# Fitting a nanobody to a DUF2442 domain

How does a binder cover a surface where carboxylates, exposed backbone and nonpolar side chains lie close together? Burying a polar group costs it its water, while a nonpolar patch needs a partner of matching shape. This mixed site belongs to a DUF2442 domain-containing protein from the Bacteroidota/Chlorobiota group.

Target: MYKKLQHSIHKITSVKVVGPYQLDIRFSDNERKLIDFRPVLSREMYAPLRDVTFFNQVTLDKEVHTIVWPNGADFEPTLLYNWEEYKEELIQRARE

Starting nanobody: DVQLQASGGGSVQAGGSLRLSCVASQNMTLPQSIGWYRQVPGSQRERVALISIRWLYTAGSVEGRFTISRDNAKNSIYLQMNNLKPEDSAVYYCRAHGWKWYWGQGTQVTVSS

All complexes here are modeled, and the binding outcomes are predicted from them, not measured. Numbering is sequential along each chain, not by an antibody scheme. Every mutation is in the binder, and each mutant is compared with its parent, the best design so far.

## CDR2 and CDR3

The mutant with asparagine in place of Thr58 and lysine in place of His97 shows poorer predicted binding. Thr58 has no stable contact, whereas His97 hydrogen-bonds to target Asp74 and lies against target Glu76. The mutant cannot be placed reliably, so neither mutation can be singled out.

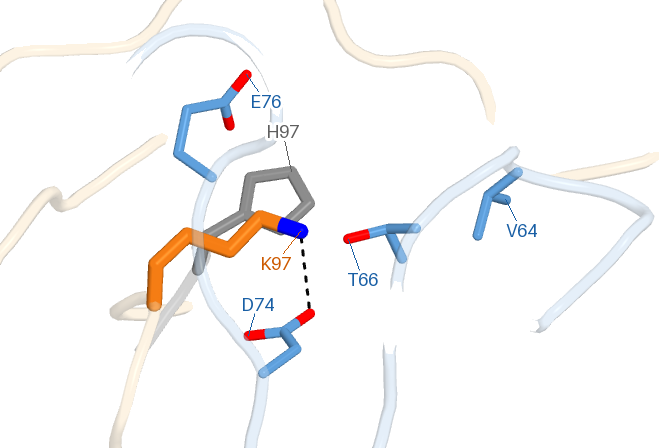
Lysine in place of His97 near target Asp74 and Glu76, with old side chains gray, new ones orange and target residues blue. Dashes in these pictures mark polar contacts in a single prediction; only those that persist from model to model count as bonds in the text.

With valine in place of Ile51 and arginine in place of Ser52, the model looks like a worse binder than the parent. Ile51 rests on target Tyr2, which Ser52 only grazes. The mutant's placement is too uncertain to reveal new contacts.

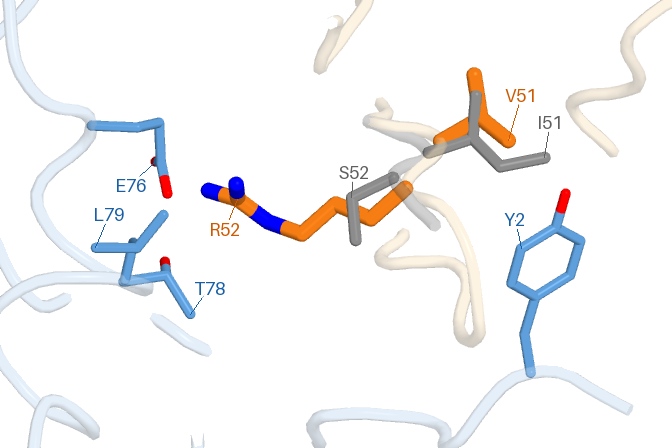
Valine in place of Ile51 and arginine in place of Ser52, overlaid on the parent's pose near target Tyr2 and Glu76.

Should the binder carry leucine in place of both Ser52 and Gly98, plus phenylalanine in place of Trp99, its affinity is predicted to rise. Leu52 reaches target Thr78 and Leu79. Phe99 extends tryptophan's contact with target Met45 to Tyr46 and Ala73, and bonds backbone to backbone with target Asp74, where Gly98's bond is lost. Added nonpolar contact may outweigh two lost framework salt bridges. All three mutations carry forward, sharing the credit.

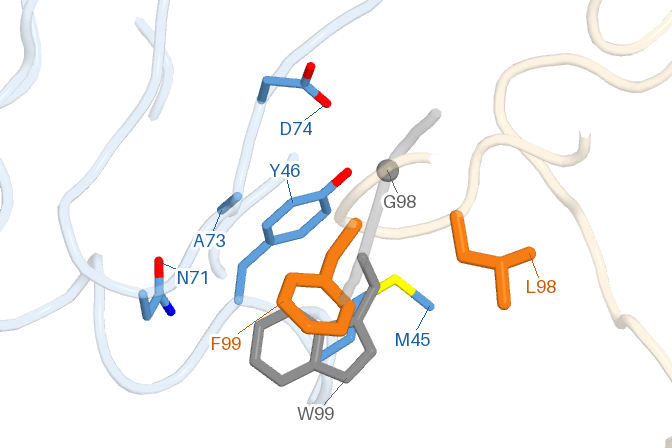
Phenylalanine in place of Trp99 and leucine in place of Gly98, near target Met45, Tyr46 and Asp74.

The mutant with tyrosine in place of Arg54 shows poorer predicted binding. Arg54 bonds to the backbone of target Lys3 and forms a salt bridge with target Glu89, although it also sits near the like charge of target Arg93. Tyrosine cannot make that bridge, but without a trustworthy pose the cause remains open.

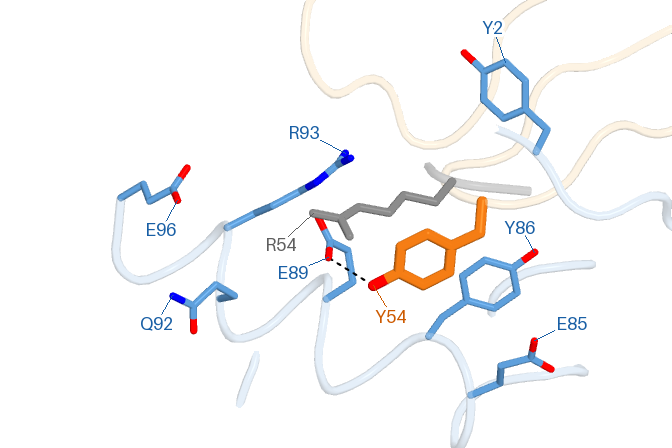
Tyrosine in place of Arg54, near target Glu89 and Arg93.

## CDR1 and CDR3

With serine in place of Leu30, the model looks like a worse binder. Serine keeps the backbone bond to target Arg43 and contact with target Arg93, but stops leaning on Arg43. Leucine probably covers these arginines' nonpolar stems better.

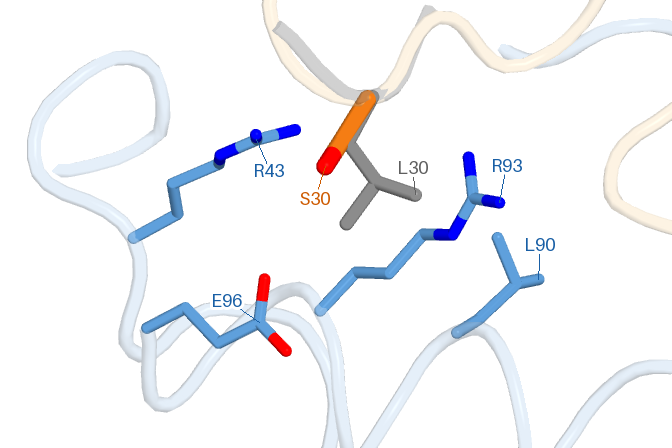
Serine in place of Leu30, near target Arg43 and Arg93.

Should the binder carry serine in place of Trp101, its predicted affinity will rise sharply. Tryptophan hydrogen-bonds to target Asp74, while serine has no lasting contact, so the contacts do not explain the gain. This mutant becomes the parent.

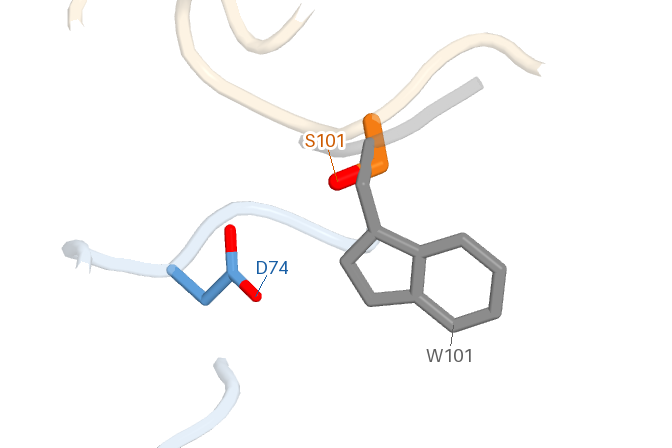
Serine in place of Trp101, near target Asp74.

The mutant with arginine in place of Leu98 shows much poorer predicted binding. Both side chains merely brush target Met45 and Tyr46. Elsewhere, binder Leu30 loses target Arg43, and binder Gln32 loses its bond to target Asp74, suggesting an indirect disturbance of CDR1.

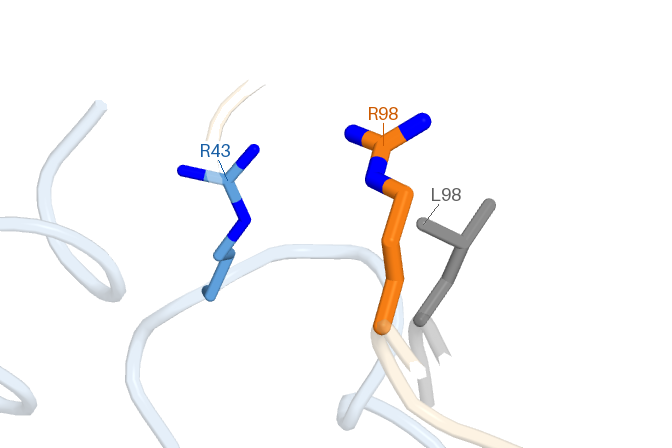
Arginine in place of Leu98, near target Arg43.

With isoleucine in place of Gln32, the model looks like a far worse binder. Glutamine hydrogen-bonds to the backbone of target Asp74 and Glu76 while nestling against Phe75 and Leu79. Isoleucine has no amide for those bonds and touches only target Leu90.

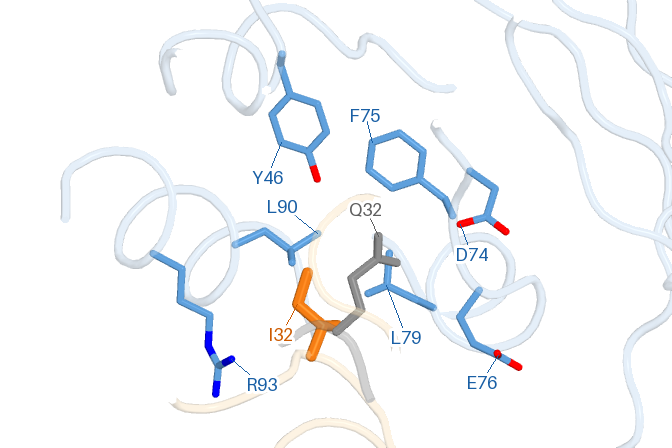
Isoleucine in place of Gln32, near target Asp74, Glu76 and Leu90.

Should the binder carry valine in place of Gln32, its predicted affinity will fall steeply. Valine likewise trades the backbone bonds for target Leu90. Since the smaller residue fares badly too, the missing amide is a likelier cause than bulk.

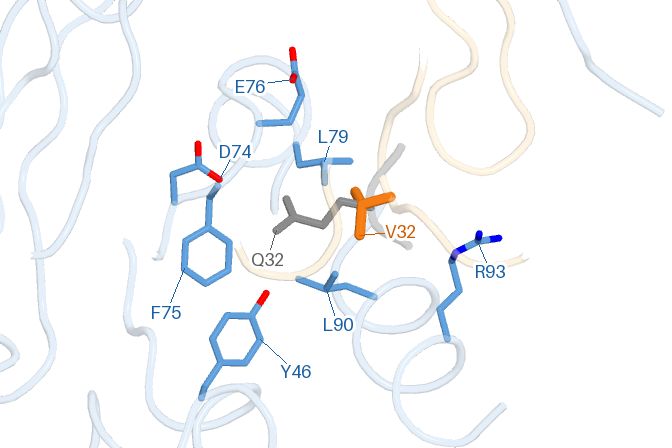
Valine in place of Gln32, near target Asp74, Glu76 and Leu90.

The mutant with leucine in place of Lys100 shows better predicted binding. Lysine touches target Gly72 without a salt bridge, whereas leucine meets target Asn71 and Ala73. Binder Phe99 also shifts from target Met45 toward Pro48 and Leu49. An uncharged neighbor may help the ring settle, and Leu100 is kept.

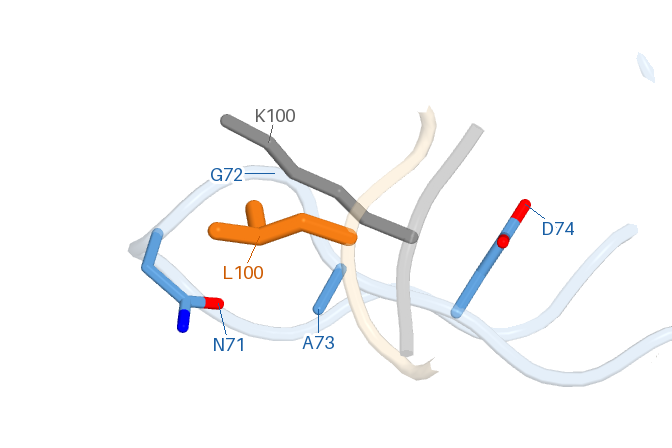
Leucine in place of Lys100, near target Asn71, Gly72 and Ala73.

## CDR2 and the target's N-terminal segment

With isoleucine in place of Leu52 and tyrosine in place of Arg54, the model looks like a better binder. Leu52 by now touches only target Glu76, and isoleucine adds Thr78 and Leu79. Tyr54 loses the salt bridge but keeps the backbone bond to target Lys3 and lies against Lys3 and Glu89. Tyrosine alone scored as a loss in an earlier parent, so its effect may depend on context, or Ile52 may compensate. Both carry forward.

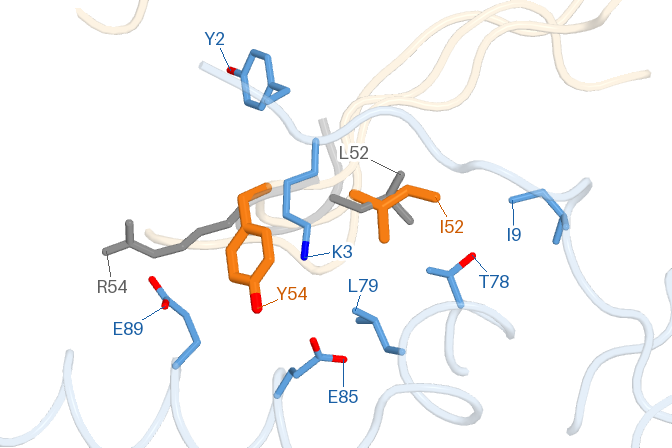
Isoleucine in place of Leu52 and tyrosine in place of Arg54, near target Lys3, Thr78, Leu79 and Glu89.

Should the binder carry leucine in place of Trp55, its predicted affinity will drop sharply. The indole spans target Leu5, Thr78, Leu79, Asn82 and Glu85. Leucine meets target Lys3 and Tyr86 instead, and is probably too small to bridge the N-terminal segment and the helical surface.

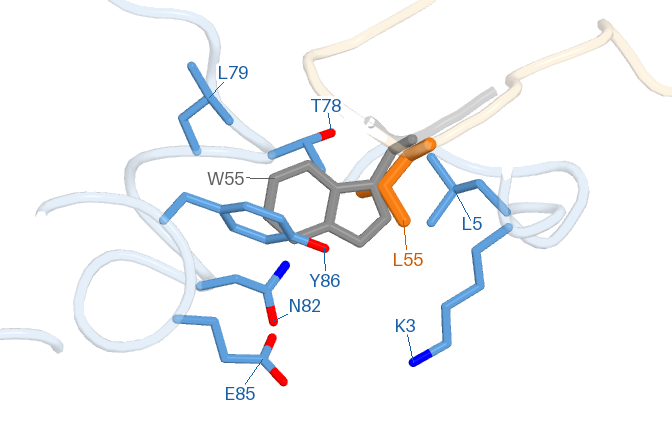
Leucine in place of Trp55, near target Leu5, Leu79 and Tyr86.

The mutant with lysine in place of Leu56 shows far poorer predicted binding. Leu56 pairs its backbone with target Lys3 and Leu5, while lysine holds no steady contact. Even backbone bonds can depend on side chains, and here a positive charge may be unwelcome beside the target's lysines.

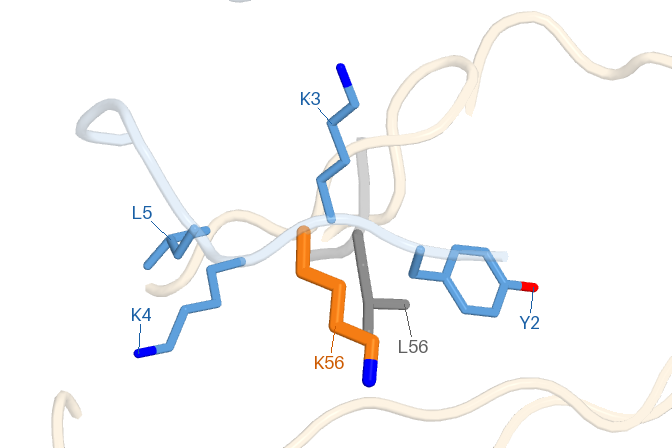
Lysine in place of Leu56, near target Lys3, Lys4 and Leu5.

## Around target Glu76 and Glu89

With isoleucine in place of Ser33, the model looks like a much worse binder. Both touch target Glu76, but only serine hydrogen-bonds to it. Isoleucine probably covers the carboxylate without replacing its lost water, and binder Trp55 also slips off target Leu79 and Asn82.

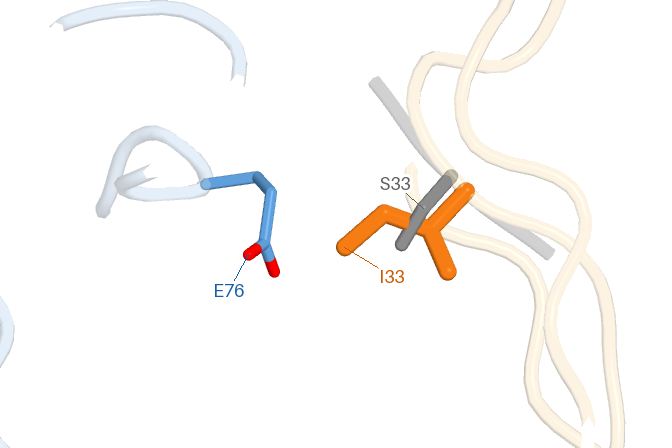
Isoleucine in place of Ser33, near target Glu76.

Should the binder carry tyrosine in place of Gln32, leucine in place of Ile52 and serine in place of His97, its predicted affinity will fall steeply. The pose changes: Tyr32 bonds to target Arg93 instead of Tyr46, Asp74 and Glu76, and Leu52 leaves target Thr78 and Leu79. Ser97 keeps histidine's bonds to target Asp74 but loses Glu76. The blame cannot be apportioned.

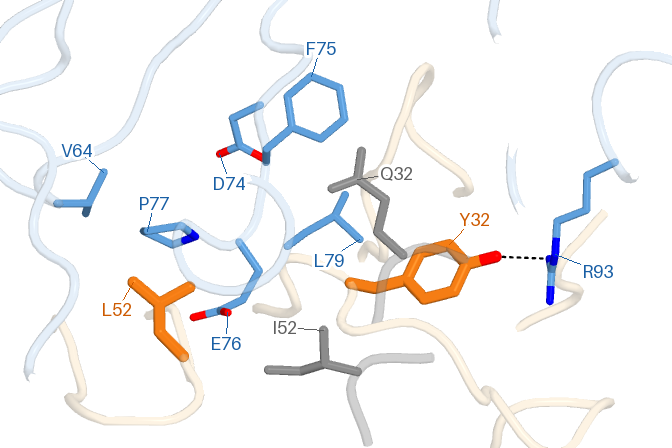
Tyrosine in place of Gln32 and leucine in place of Ile52, near target Glu76, Leu79 and Arg93.

The mutant with glutamate in place of Leu50 and leucine in place of Ile51 shows poorer predicted binding. Position 51 still touches target Tyr2. Leu50 only skims target Glu76, but glutamate brings a like charge close, making repulsion a plausible, unisolated cause.

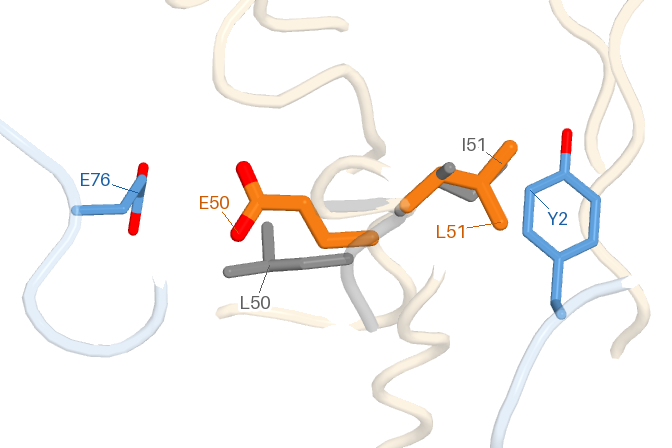
Glutamate in place of Leu50 and leucine in place of Ile51, near target Tyr2 and Glu76.

With histidine in place of Tyr54, the model looks like neither a better nor a worse binder. Histidine keeps the backbone bond to target Lys3 and swaps contact with target Glu89 for a hydrogen bond to Glu85, apparently an even trade. The parent stays.

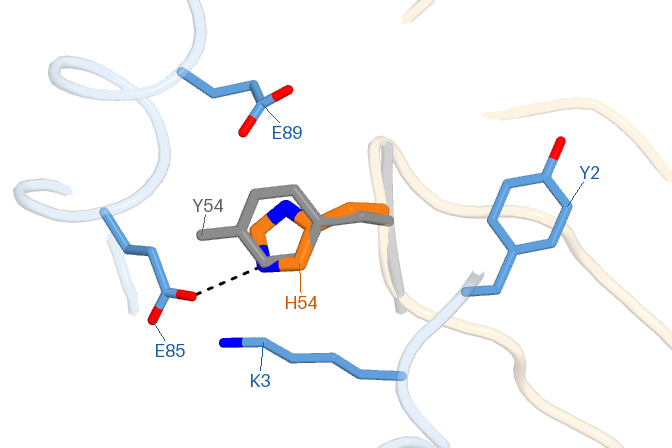
Histidine in place of Tyr54, near target Lys3, Glu85 and Glu89.

Should the binder carry glutamate in place of Gln32, phenylalanine in place of Tyr54 and histidine in place of Phe99, its predicted affinity will drop greatly. Glu32, lacking an amide donor, loses the bond to target Asp74's backbone. Phe54 keeps its backbone bond to target Lys3. His99 keeps its own to target Asp74 but gives up target Pro48, Leu49, Trp69 and Phe75. Lost polar pairing and lost nonpolar burial may both contribute.

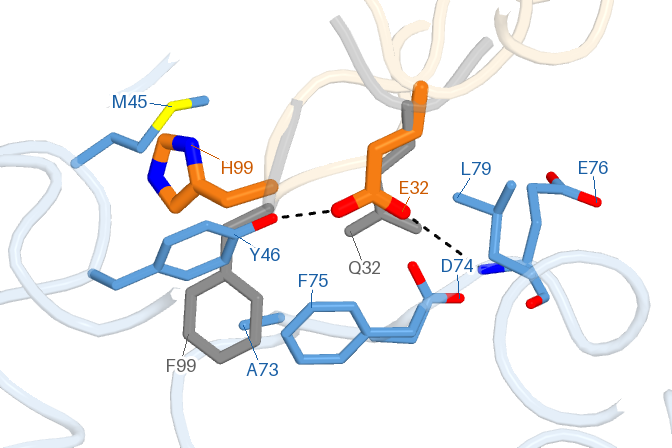
Histidine in place of Phe99 and glutamate in place of Gln32, near target Tyr46, Asp74 and Phe75.

## The whole interface

The best design carries Ile52, Tyr54, Leu98, Phe99, Leu100 and Ser101. Its modeled interface is confident, and it is predicted to bind far better than the starting nanobody.

Final nanobody: DVQLQASGGGSVQAGGSLRLSCVASQNMTLPQSIGWYRQVPGSQRERVALIIIYWLYTAGSVEGRFTISRDNAKNSIYLQMNNLKPEDSAVYYCRAHLFLSYWGQGTQVTVSS

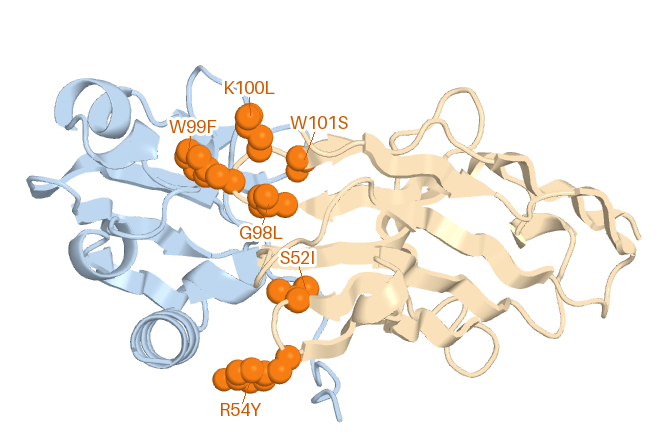
The final complex, with the target pale blue, the binder pale orange and side chains that differ from the start as orange spheres.

The predictions favor a polar center with nonpolar flanks. Target Asp74 and Glu76 want hydrogen-bond donors, supplied by the binder's Gln32 amide, Ser33 hydroxyl and His97 ring, with Arg95 adding salt bridges. On one flank, binder Phe99 covers the patch around target Tyr46, Leu49 and Trp69, with leucines on either side. On the other, binder Ile52 and the large ring of Trp55 cover target Thr78 and Leu79, while positions 54 and 56 pair with the target's N-terminal backbone. Position 54 accepts tyrosine or histidine, and the models prefer leucine to serine at 30 and serine to tryptophan at 101.

The predictions argue against nonpolar replacements for binder Gln32 or Ser33, shrinking Trp55, positive charge at binder positions 56 or 98 and, less certainly, another carboxylate beside target Glu76.